Side-chain replacements in a minibinder against an AbiEii/AbiGii family protein

The target was a nucleotidyl transferase AbiEii/AbiGii toxin family protein from a Deltaproteobacteria bacterium: MAELASFTEQRRLSVTGIVATKLHAILDRGTRRDFFDLYVTMQIQALGIAECLAAMRDVYGPELNEPLLLRALTYFEDAEREATLPGEGANDWTTVKDFFLTRVGQLLVPPTKVLAIQAREVDVRPRHEGA

The starting binder had 90 residues: SSSFSESVKELFYLLIELFDIILESDDDSEEASEMIFIIYNLFRRLKNMSEKKLKKFLKLFKKYGGKEYSPEEVIKIFKKLFKKVEKASQ

This is the structural model for those sequences.
């Protein structure tokens, strides 16, 4: 148990560096590879945009232009002009674009409280994700 | 059950560690690009695997325990085990 906890902590520190580097690369150039590298990192590590921004602040400091970073995360024109990458599948680029558009959109304009008659539905069960 | 859940996490951690090694190298080569997609594909296949197949995968995977492997050797092990588990699918 202690060995697994130490391993996990060391991996978290490495992840911070990787995420910050890939976000910086997207801000600076936004290549197709940069978007895929960040996307795969976020999927594998189960990261949201907020965690990625926090990692960026940890490495580069609190004075980052976060609005600029978020705009860069949805600017695909240069990456789309590149040839498909070695290993890239037919639908992978569309998946990556949709991912960033959705996740940045959710962060910038989170869902306004949509009032539905919900309270009774949730009262019966604890948080359960049955298949 | 708890042991099963912990073993599954270790499989994912191994793939994550493999992925991190490549990204930390900051390697822009075509080989590195292909490796990233290979590892991601392995991760997705493992994530989508049924519990039954995952139990079989883990049983086979434990035979490789107690040794150190190169990134390429780990990839080959995962590919080999996916083949064995998928052949049992009828």
């Amino acid at each position: 148990m202690a060995e697994l906890a130490s391993f996990t902590e060391q991996r978290r520190l490495s992840v911070t560096g990787i995420v910050a580097t890939k976000l910086h690369a997207i801000l600076d150039r936004g290549t197709r590879r940069d978007f895929f590298d960040l996307y795969v990192t976020m999927q594998i590590q189960a990261l949201g945009i907020a965690e990625c921004l926090a990692a960026m602040r940890d490495v580069y400091g609190p004075e980052l232009n976060e609005p600029l970073l978020l705009r860069a995360l949805t600017y695909f024109e240069d990456a789309e002009r590149e040839a498909t990458l070695p290993g890239e599948g037919a639908n992978d680029w569309t998946t990556v674009k949709d991912f960033f558009l959705t996740r940045v959109g959710q962060l910038l304009v989170p869902p306004t409280k949509v009032l539905a008659i919900q309270a009774r539905e949730v009262d019966v069960r604890p948080r359960h994700e049955g298949a | 059950s708890s042991s099963f859940s912990e073993s599954v996490k270790e499989l994912f951690y191994l793939l994550i560690e493999l992925f991190d090694i490549i990204l930390e190298s900051d390697d822009d080569s075509e080989e590195a690009s292909e490796m990233i997609f290979i590892i991601y594909n392995l991760f997705r296949r493992l994530k989508n695997m049924s519990e039954k197949k995952l139990k079989k995968f883990l049983k086979l995977f434990k035979k490789y325990g107690g040794k150190e492997y190169s990134p390429e050797e780990v990839i080959k092990i995962f590919k080999k085990l996916f083949k064995k588990v998928e052949k049992a699918s009828q």

The site combined a helical, largely hydrophobic surface (target Ile18, Phe36, Val40 and Ile44) with Arg11, Arg33 and a loop from Leu85 to Glu88. The binder covered it with its first two helices. All structures and binding outcomes were computed, not measured. Each mutant was built on the running best binder and compared with it.

The replacement p.Glu6Gln neutralized a helix 1 residue with no stable target contact. It was predicted to be deleterious. The mutant could not be placed reliably on the target, which the contacts did not explain.

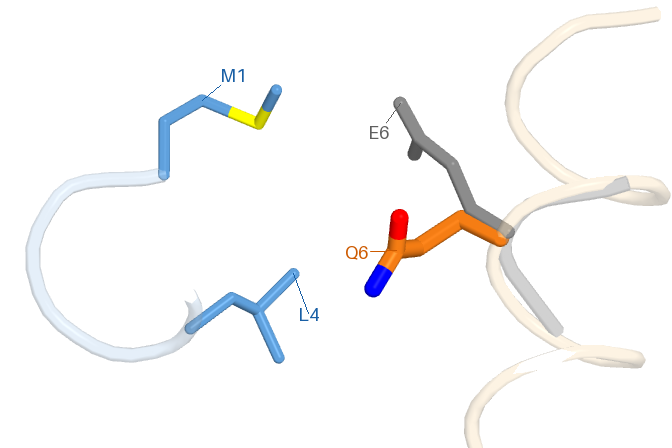
The p.Glu6Gln mutant is overlaid on the earlier pose, with the old side chain gray, the new one orange, and target Met1 and Leu4 blue. These views use one predicted model apiece and draw its polar contacts as dashes; the discussion ignores those that don't recur across predictions.

In p.Leu23Lys, a helix 1 leucine resting against target Ile18 and Asp37 became lysine. This was predicted to diminish binding, and no reliable pose emerged. Burying a charge beside Ile18 probably cost more than pairing with Asp37 could repay.

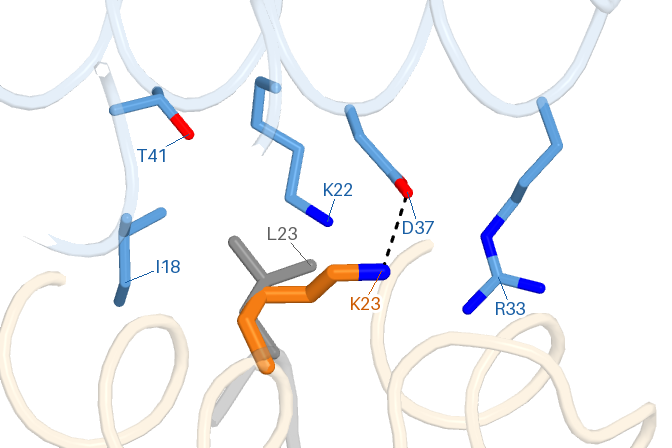
The site of p.Leu23Lys is shown with target Ile18, Lys22 and Asp37.

The replacements p.Tyr13Asp and p.Asp20Leu came together in helix 1. Tyr13 had grazed target Thr8 and Arg11, while Asp20 had formed a salt bridge with Arg11 and touched Ile18. The pair was predicted to boost binding greatly and became the running best. In a shifted pose, Asp13 had no stable partner, and Leu20 lay against target Arg11, Val15 and Ile18. Leucine plausibly suited this nonpolar patch better than a carboxylate, although neither replacement was tested alone.

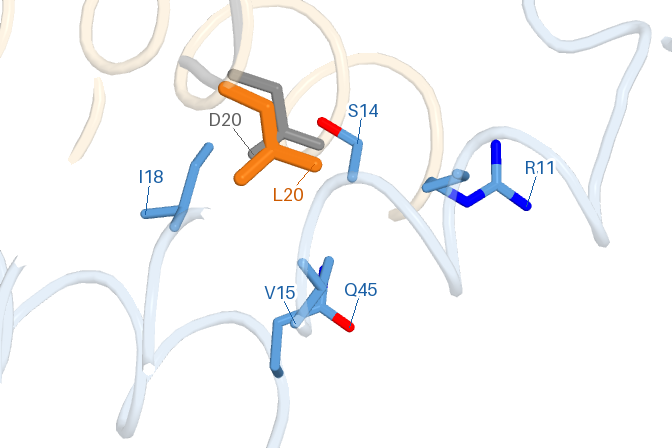
Target Arg11, Val15 and Ile18 surround p.Asp20Leu.

Another mutant combined p.Glu10Gln, p.Asp27Tyr and p.Phe37Gln. Glu10 had lacked a steady partner, loop residue Asp27 had made a backbone hydrogen bond to target Arg33, and Phe37 in helix 2 had nestled among target Phe36, Leu85, Gly87, Glu88 and Asp92. The result was computed to be highly unfavorable. Gln37 kept only Phe36 and Gly87, Tyr27 lost Arg33, and hydrogen bonds to target Pro86 disappeared. Removing the aromatic ring may have loosened the hold on the target loop.

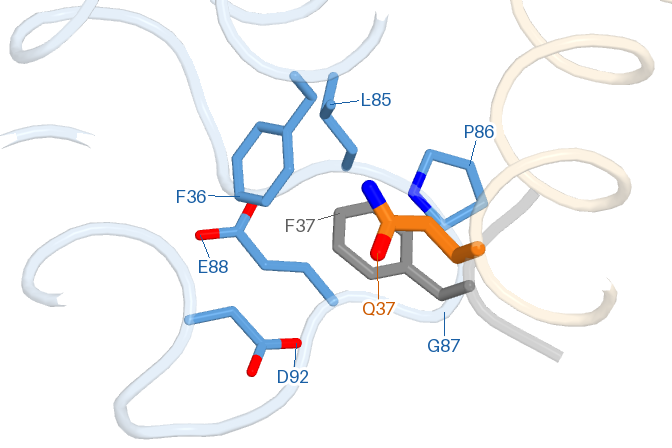
The replacement p.Phe37Gln appears with target Phe36, Leu85, Gly87 and Asp92.

Next came p.Glu17Val, p.Tyr40Arg and p.Lys62Met. Glu17 had brushed target Arg11, and Lys62 in helix 3 had no regular contact. Tyr40 in helix 2 had hydrogen-bonded to target Tyr39 and leaned on Val40 and Gln43. The set was predicted to be strongly deleterious. Val17 and Met62 gained contacts, and Arg40 formed a salt bridge with target Asp92 but left Tyr39 and Gln43. These gains perhaps could not make up for the tyrosine's fit.

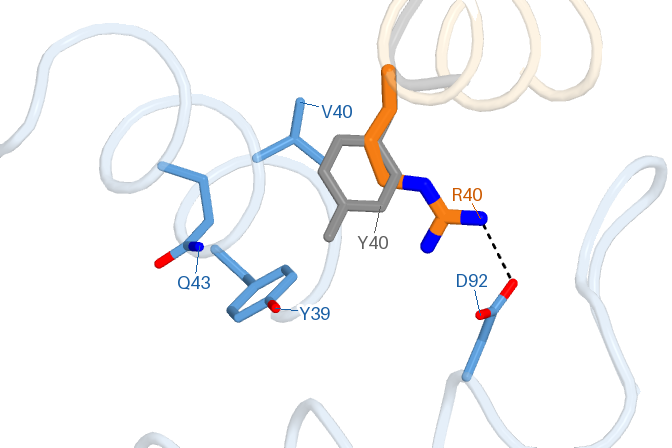
Target Tyr39, Val40, Gln43 and Asp92 frame p.Tyr40Arg.

The replacements p.Glu17Ser, p.Glu24Val and p.Ser33Tyr spanned both contact helices. Glu17 had skimmed target Arg11, Glu24 had hydrogen-bonded to target Ser14, and Ser33 to the backbone of target Pro86. Together they were predicted to diminish binding sharply, leaving no trustworthy pose. Valine cannot make a side-chain hydrogen bond, and tyrosine may have been too bulky beside the loop.

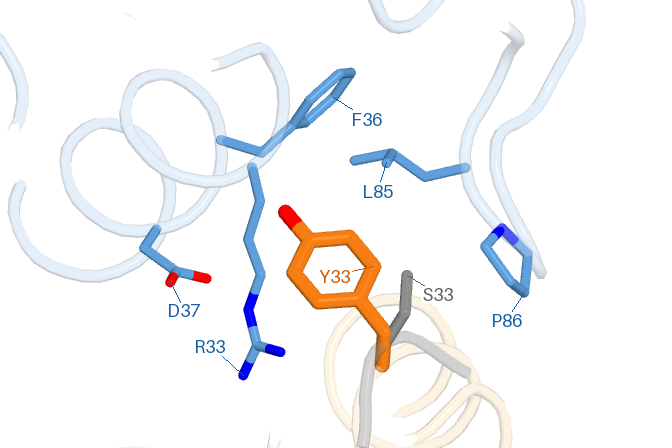
The site of p.Ser33Tyr is drawn with target Arg33, Phe36 and Pro86.

With p.Asp27Lys and p.Ser33Ala, the hydrogen-bond partners of target Arg33 and Pro86 both changed. This was computed to be very unfavorable, and the binder's placement became uncertain. Lysine may have repelled Arg33, while alanine lacked the hydroxyl that had reached Pro86.

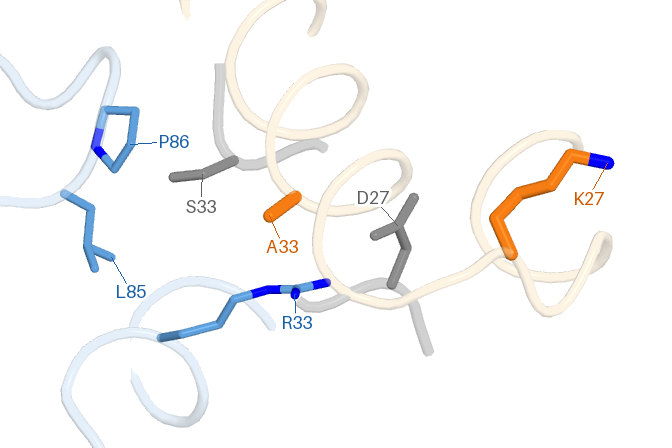
Both p.Ser33Ala and p.Asp27Lys appear with target Arg33, Leu85 and Pro86.

In helix 2, p.Glu34Ala shortened a residue that touched target Pro86 and shared a backbone hydrogen bond with it. The replacement was predicted to be beneficial and was carried forward. Ala34 kept both interactions, and a shift brought binder Leu18 onto target Phe7. The carboxylate was apparently dispensable, and alanine's preference for helices may have helped.

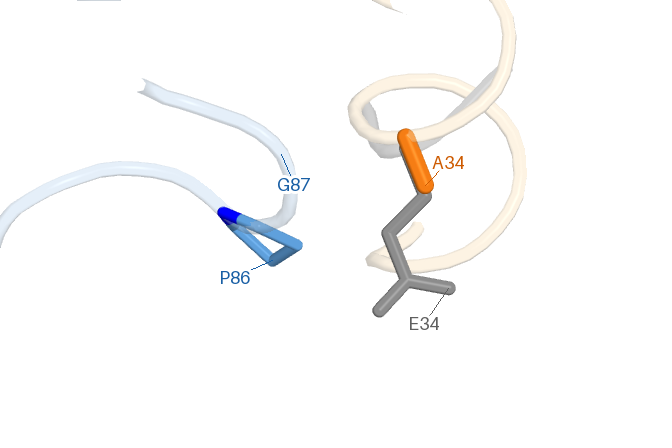
Target Pro86 and Gly87 lie beside p.Glu34Ala.

The replacement p.Gly66Asp altered a loop glycine whose backbone bonded to that of target Ala2. It was predicted to diminish binding. Asp66 made no lasting contact, and the binder shifted, losing packing on target Phe7 and a salt bridge to Arg11. That particular pose may have depended on glycine's flexibility.

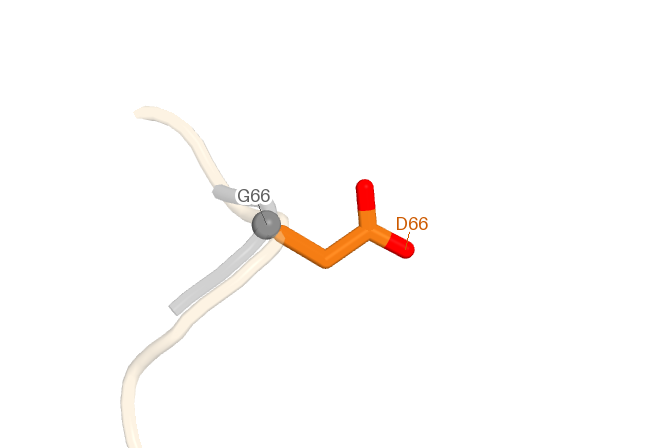
The site of p.Gly66Asp is shown with the old binder overlaid on the new pose.

A further mutant joined p.Leu20Ile, p.Glu24Leu and p.Phe37Trp. Leu20 had touched target Arg11 and Ile18, Glu24 had bonded to the target backbone at Arg12 and Leu13, and Phe37 had sat between target Phe36 and the loop. The combination was computed to be strongly unfavorable. Ile20 kept its partners, Leu24 lost the hydrogen bonds, and Trp37 bonded to target Gly87 and Asp92 but left Leu85 and Glu88. Either the larger ring or the lost polar anchor could have displaced the binder.

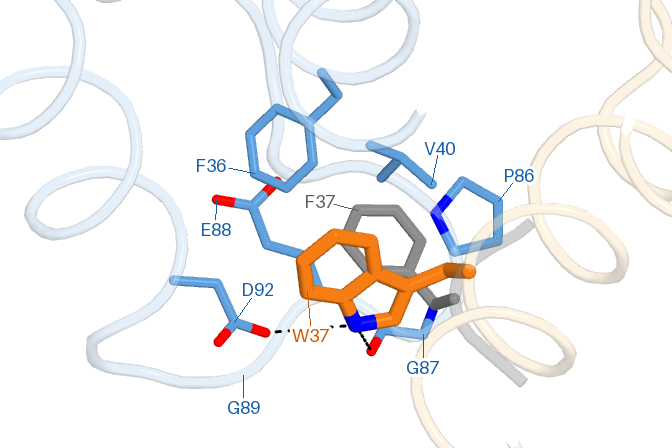
The replacement p.Phe37Trp is shown among target Phe36, Val40, Gly87 and Asp92.

The pair p.Glu24Met and p.Phe43Met changed the same glutamate and a helix 2 ring lying on target Ile44. It was predicted to be highly deleterious. No dependable complex resulted, possibly because methionine reproduced neither the glutamate's hydrogen bonds nor the ring's rigid surface.

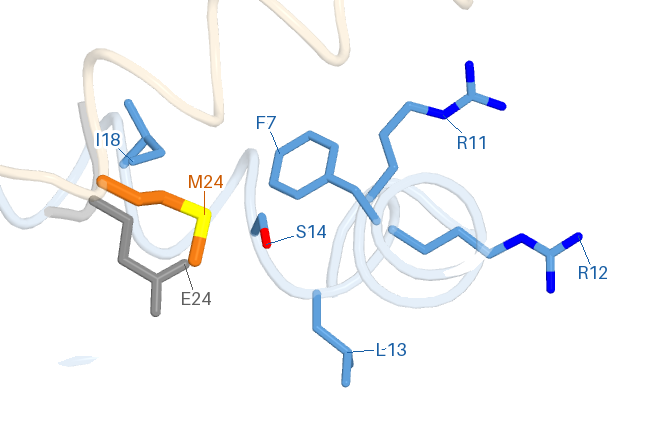
Target Arg11, Arg12, Leu13 and Ser14 are drawn around p.Glu24Met.

In helix 4, p.Phe82Leu changed a residue with no consistent target contact. It was predicted to boost binding and entered the running best. Leu82 also stayed off the target, but binder Tyr40 regained a hydrogen bond to target Tyr39, and binder Pro71 met target Glu9. The effect was presumably indirect, through the binder's own packing.

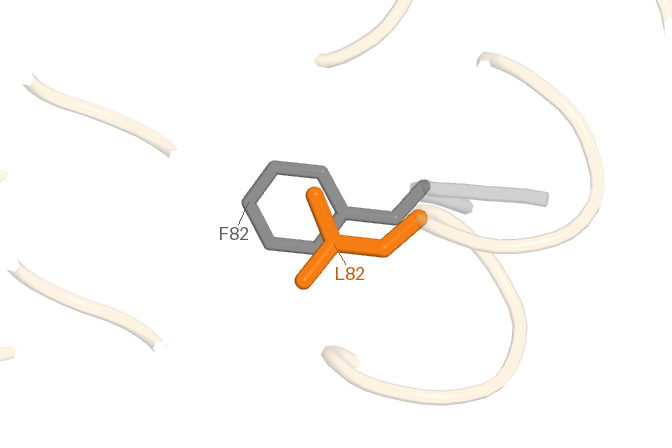
The site of p.Phe82Leu has no target residue near enough to draw.

Then p.Phe19Ser, p.Tyr40His and p.Tyr69Phe were combined. Phe19 in helix 1 had covered target Val40, Thr41 and Ile44, Tyr40 had bonded to target Tyr39, and loop residue Tyr69 had made backbone bonds with target Ser6 and Thr8. This mutant was computed to be unfavorable. Ser19 and Phe69 scarcely reached the target, and His40 lost Tyr39. Reduced hydrophobic cover was a likely contributor.

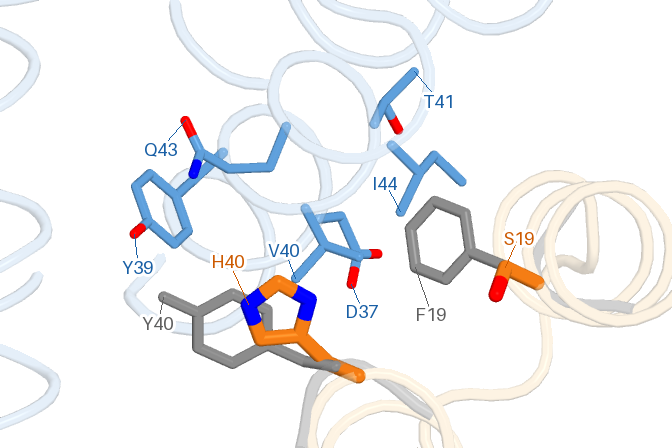
Both p.Tyr40His and p.Phe19Ser appear with target Tyr39, Val40, Gln43 and Ile44.

The replacements p.Ser33Leu and p.Phe43Leu altered the serine bonded to target Pro86 and the ring on target Ile44. They were predicted to diminish binding severely, and no credible pose was found. Every mutant lacking the Ser33 hydroxyl fared this way, suggesting that it mattered, though each carried other replacements.

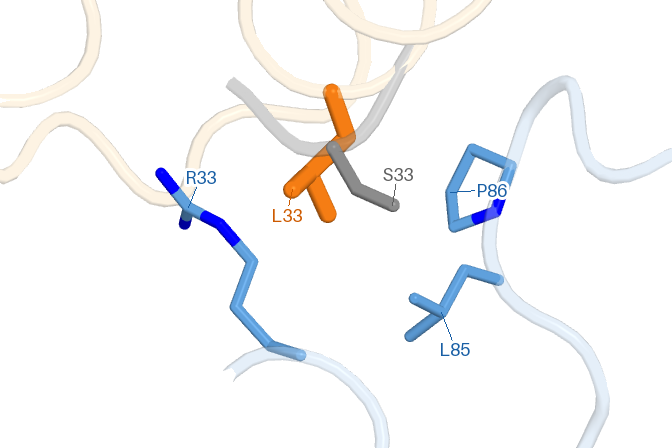
Target Arg33, Leu85 and Pro86 flank p.Ser33Leu.

Another mutant carried p.Ile16Met, p.Ile36Pro and p.Gly66Asp. Ile16 in helix 1 had rested on target Ile44, Ile36 in helix 2 had grazed target Arg33 and Asp37, and Gly66 by now only brushed target Ala2 and Leu4. The trio was predicted to be beneficial and was kept. The pose shifted, Met16 reached target Thr41, Ile44 and Gln45, Pro36 made only glancing contacts, and Asp66 had no steady partner. Methionine's reach may have helped, but it was not isolated, and proline usually strains a helix. Asp66, unfavorable alone earlier, was perhaps tolerated because the glycine's backbone bond had already gone.

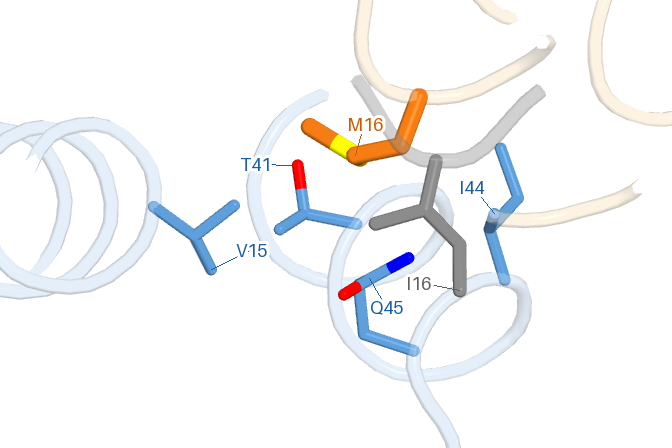
The replacement p.Ile16Met is drawn with target Val15, Thr41, Ile44 and Gln45.

In helix 1, p.Phe12Ala removed a ring that lightly touched target Ile44 and Gln45. It was predicted to be neutral and was not kept. Ala12 settled against Ile44, suggesting that the ring had added little.

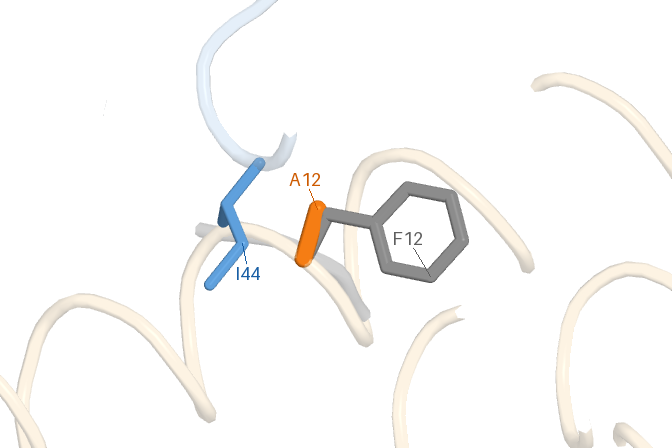
Target Ile44 is shown beside p.Phe12Ala.

The best design overall carried p.Tyr13Asp, p.Ile16Met, p.Asp20Leu, p.Glu34Ala, p.Ile36Pro, p.Gly66Asp and p.Phe82Leu. Its interface was modelled with confidence and computed to be far more favorable than the starting one.

Its sequence was: SSSFSESVKELFDLLMELFLIILESDDDSEEASAMPFIIYNLFRRLKNMSEKKLKKFLKLFKKYGDKEYSPEEVIKIFKKLLKKVEKASQ

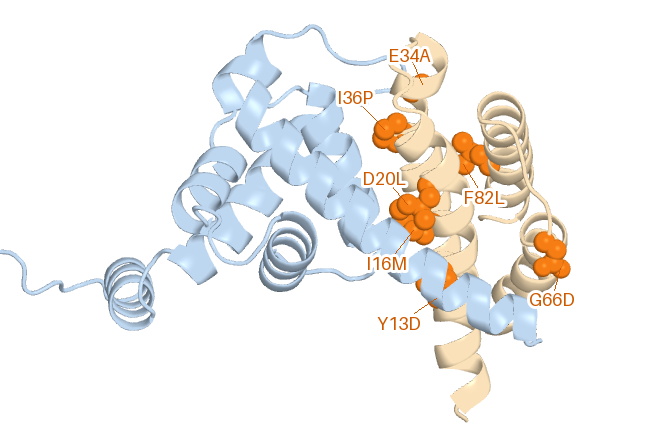
The whole final complex shows the target in pale blue, the binder in pale orange, and side chains changed from the start as orange spheres.

For this target, the predictions favored a nonpolar face on binder helix 1, with Met16 and Phe19 covering target Val40, Thr41 and Ile44, and Leu20 and Leu23 around target Ile18. On helix 2 they favored aromatic rings: Phe37 between target Phe36 and the loop, Tyr40 at target Tyr39, and Phe43 on target Ile44. At the polar rim, binder Glu17 paired with target Arg11, while Asp27 and the small Ser33 bonded to target Arg33, and alanine sufficed at binder position 34. The predictions argued against lysine at binder position 23 and, on the less direct evidence of combined replacements, against exchanging those helix 2 rings, removing Ser33 or making Glu24 hydrophobic.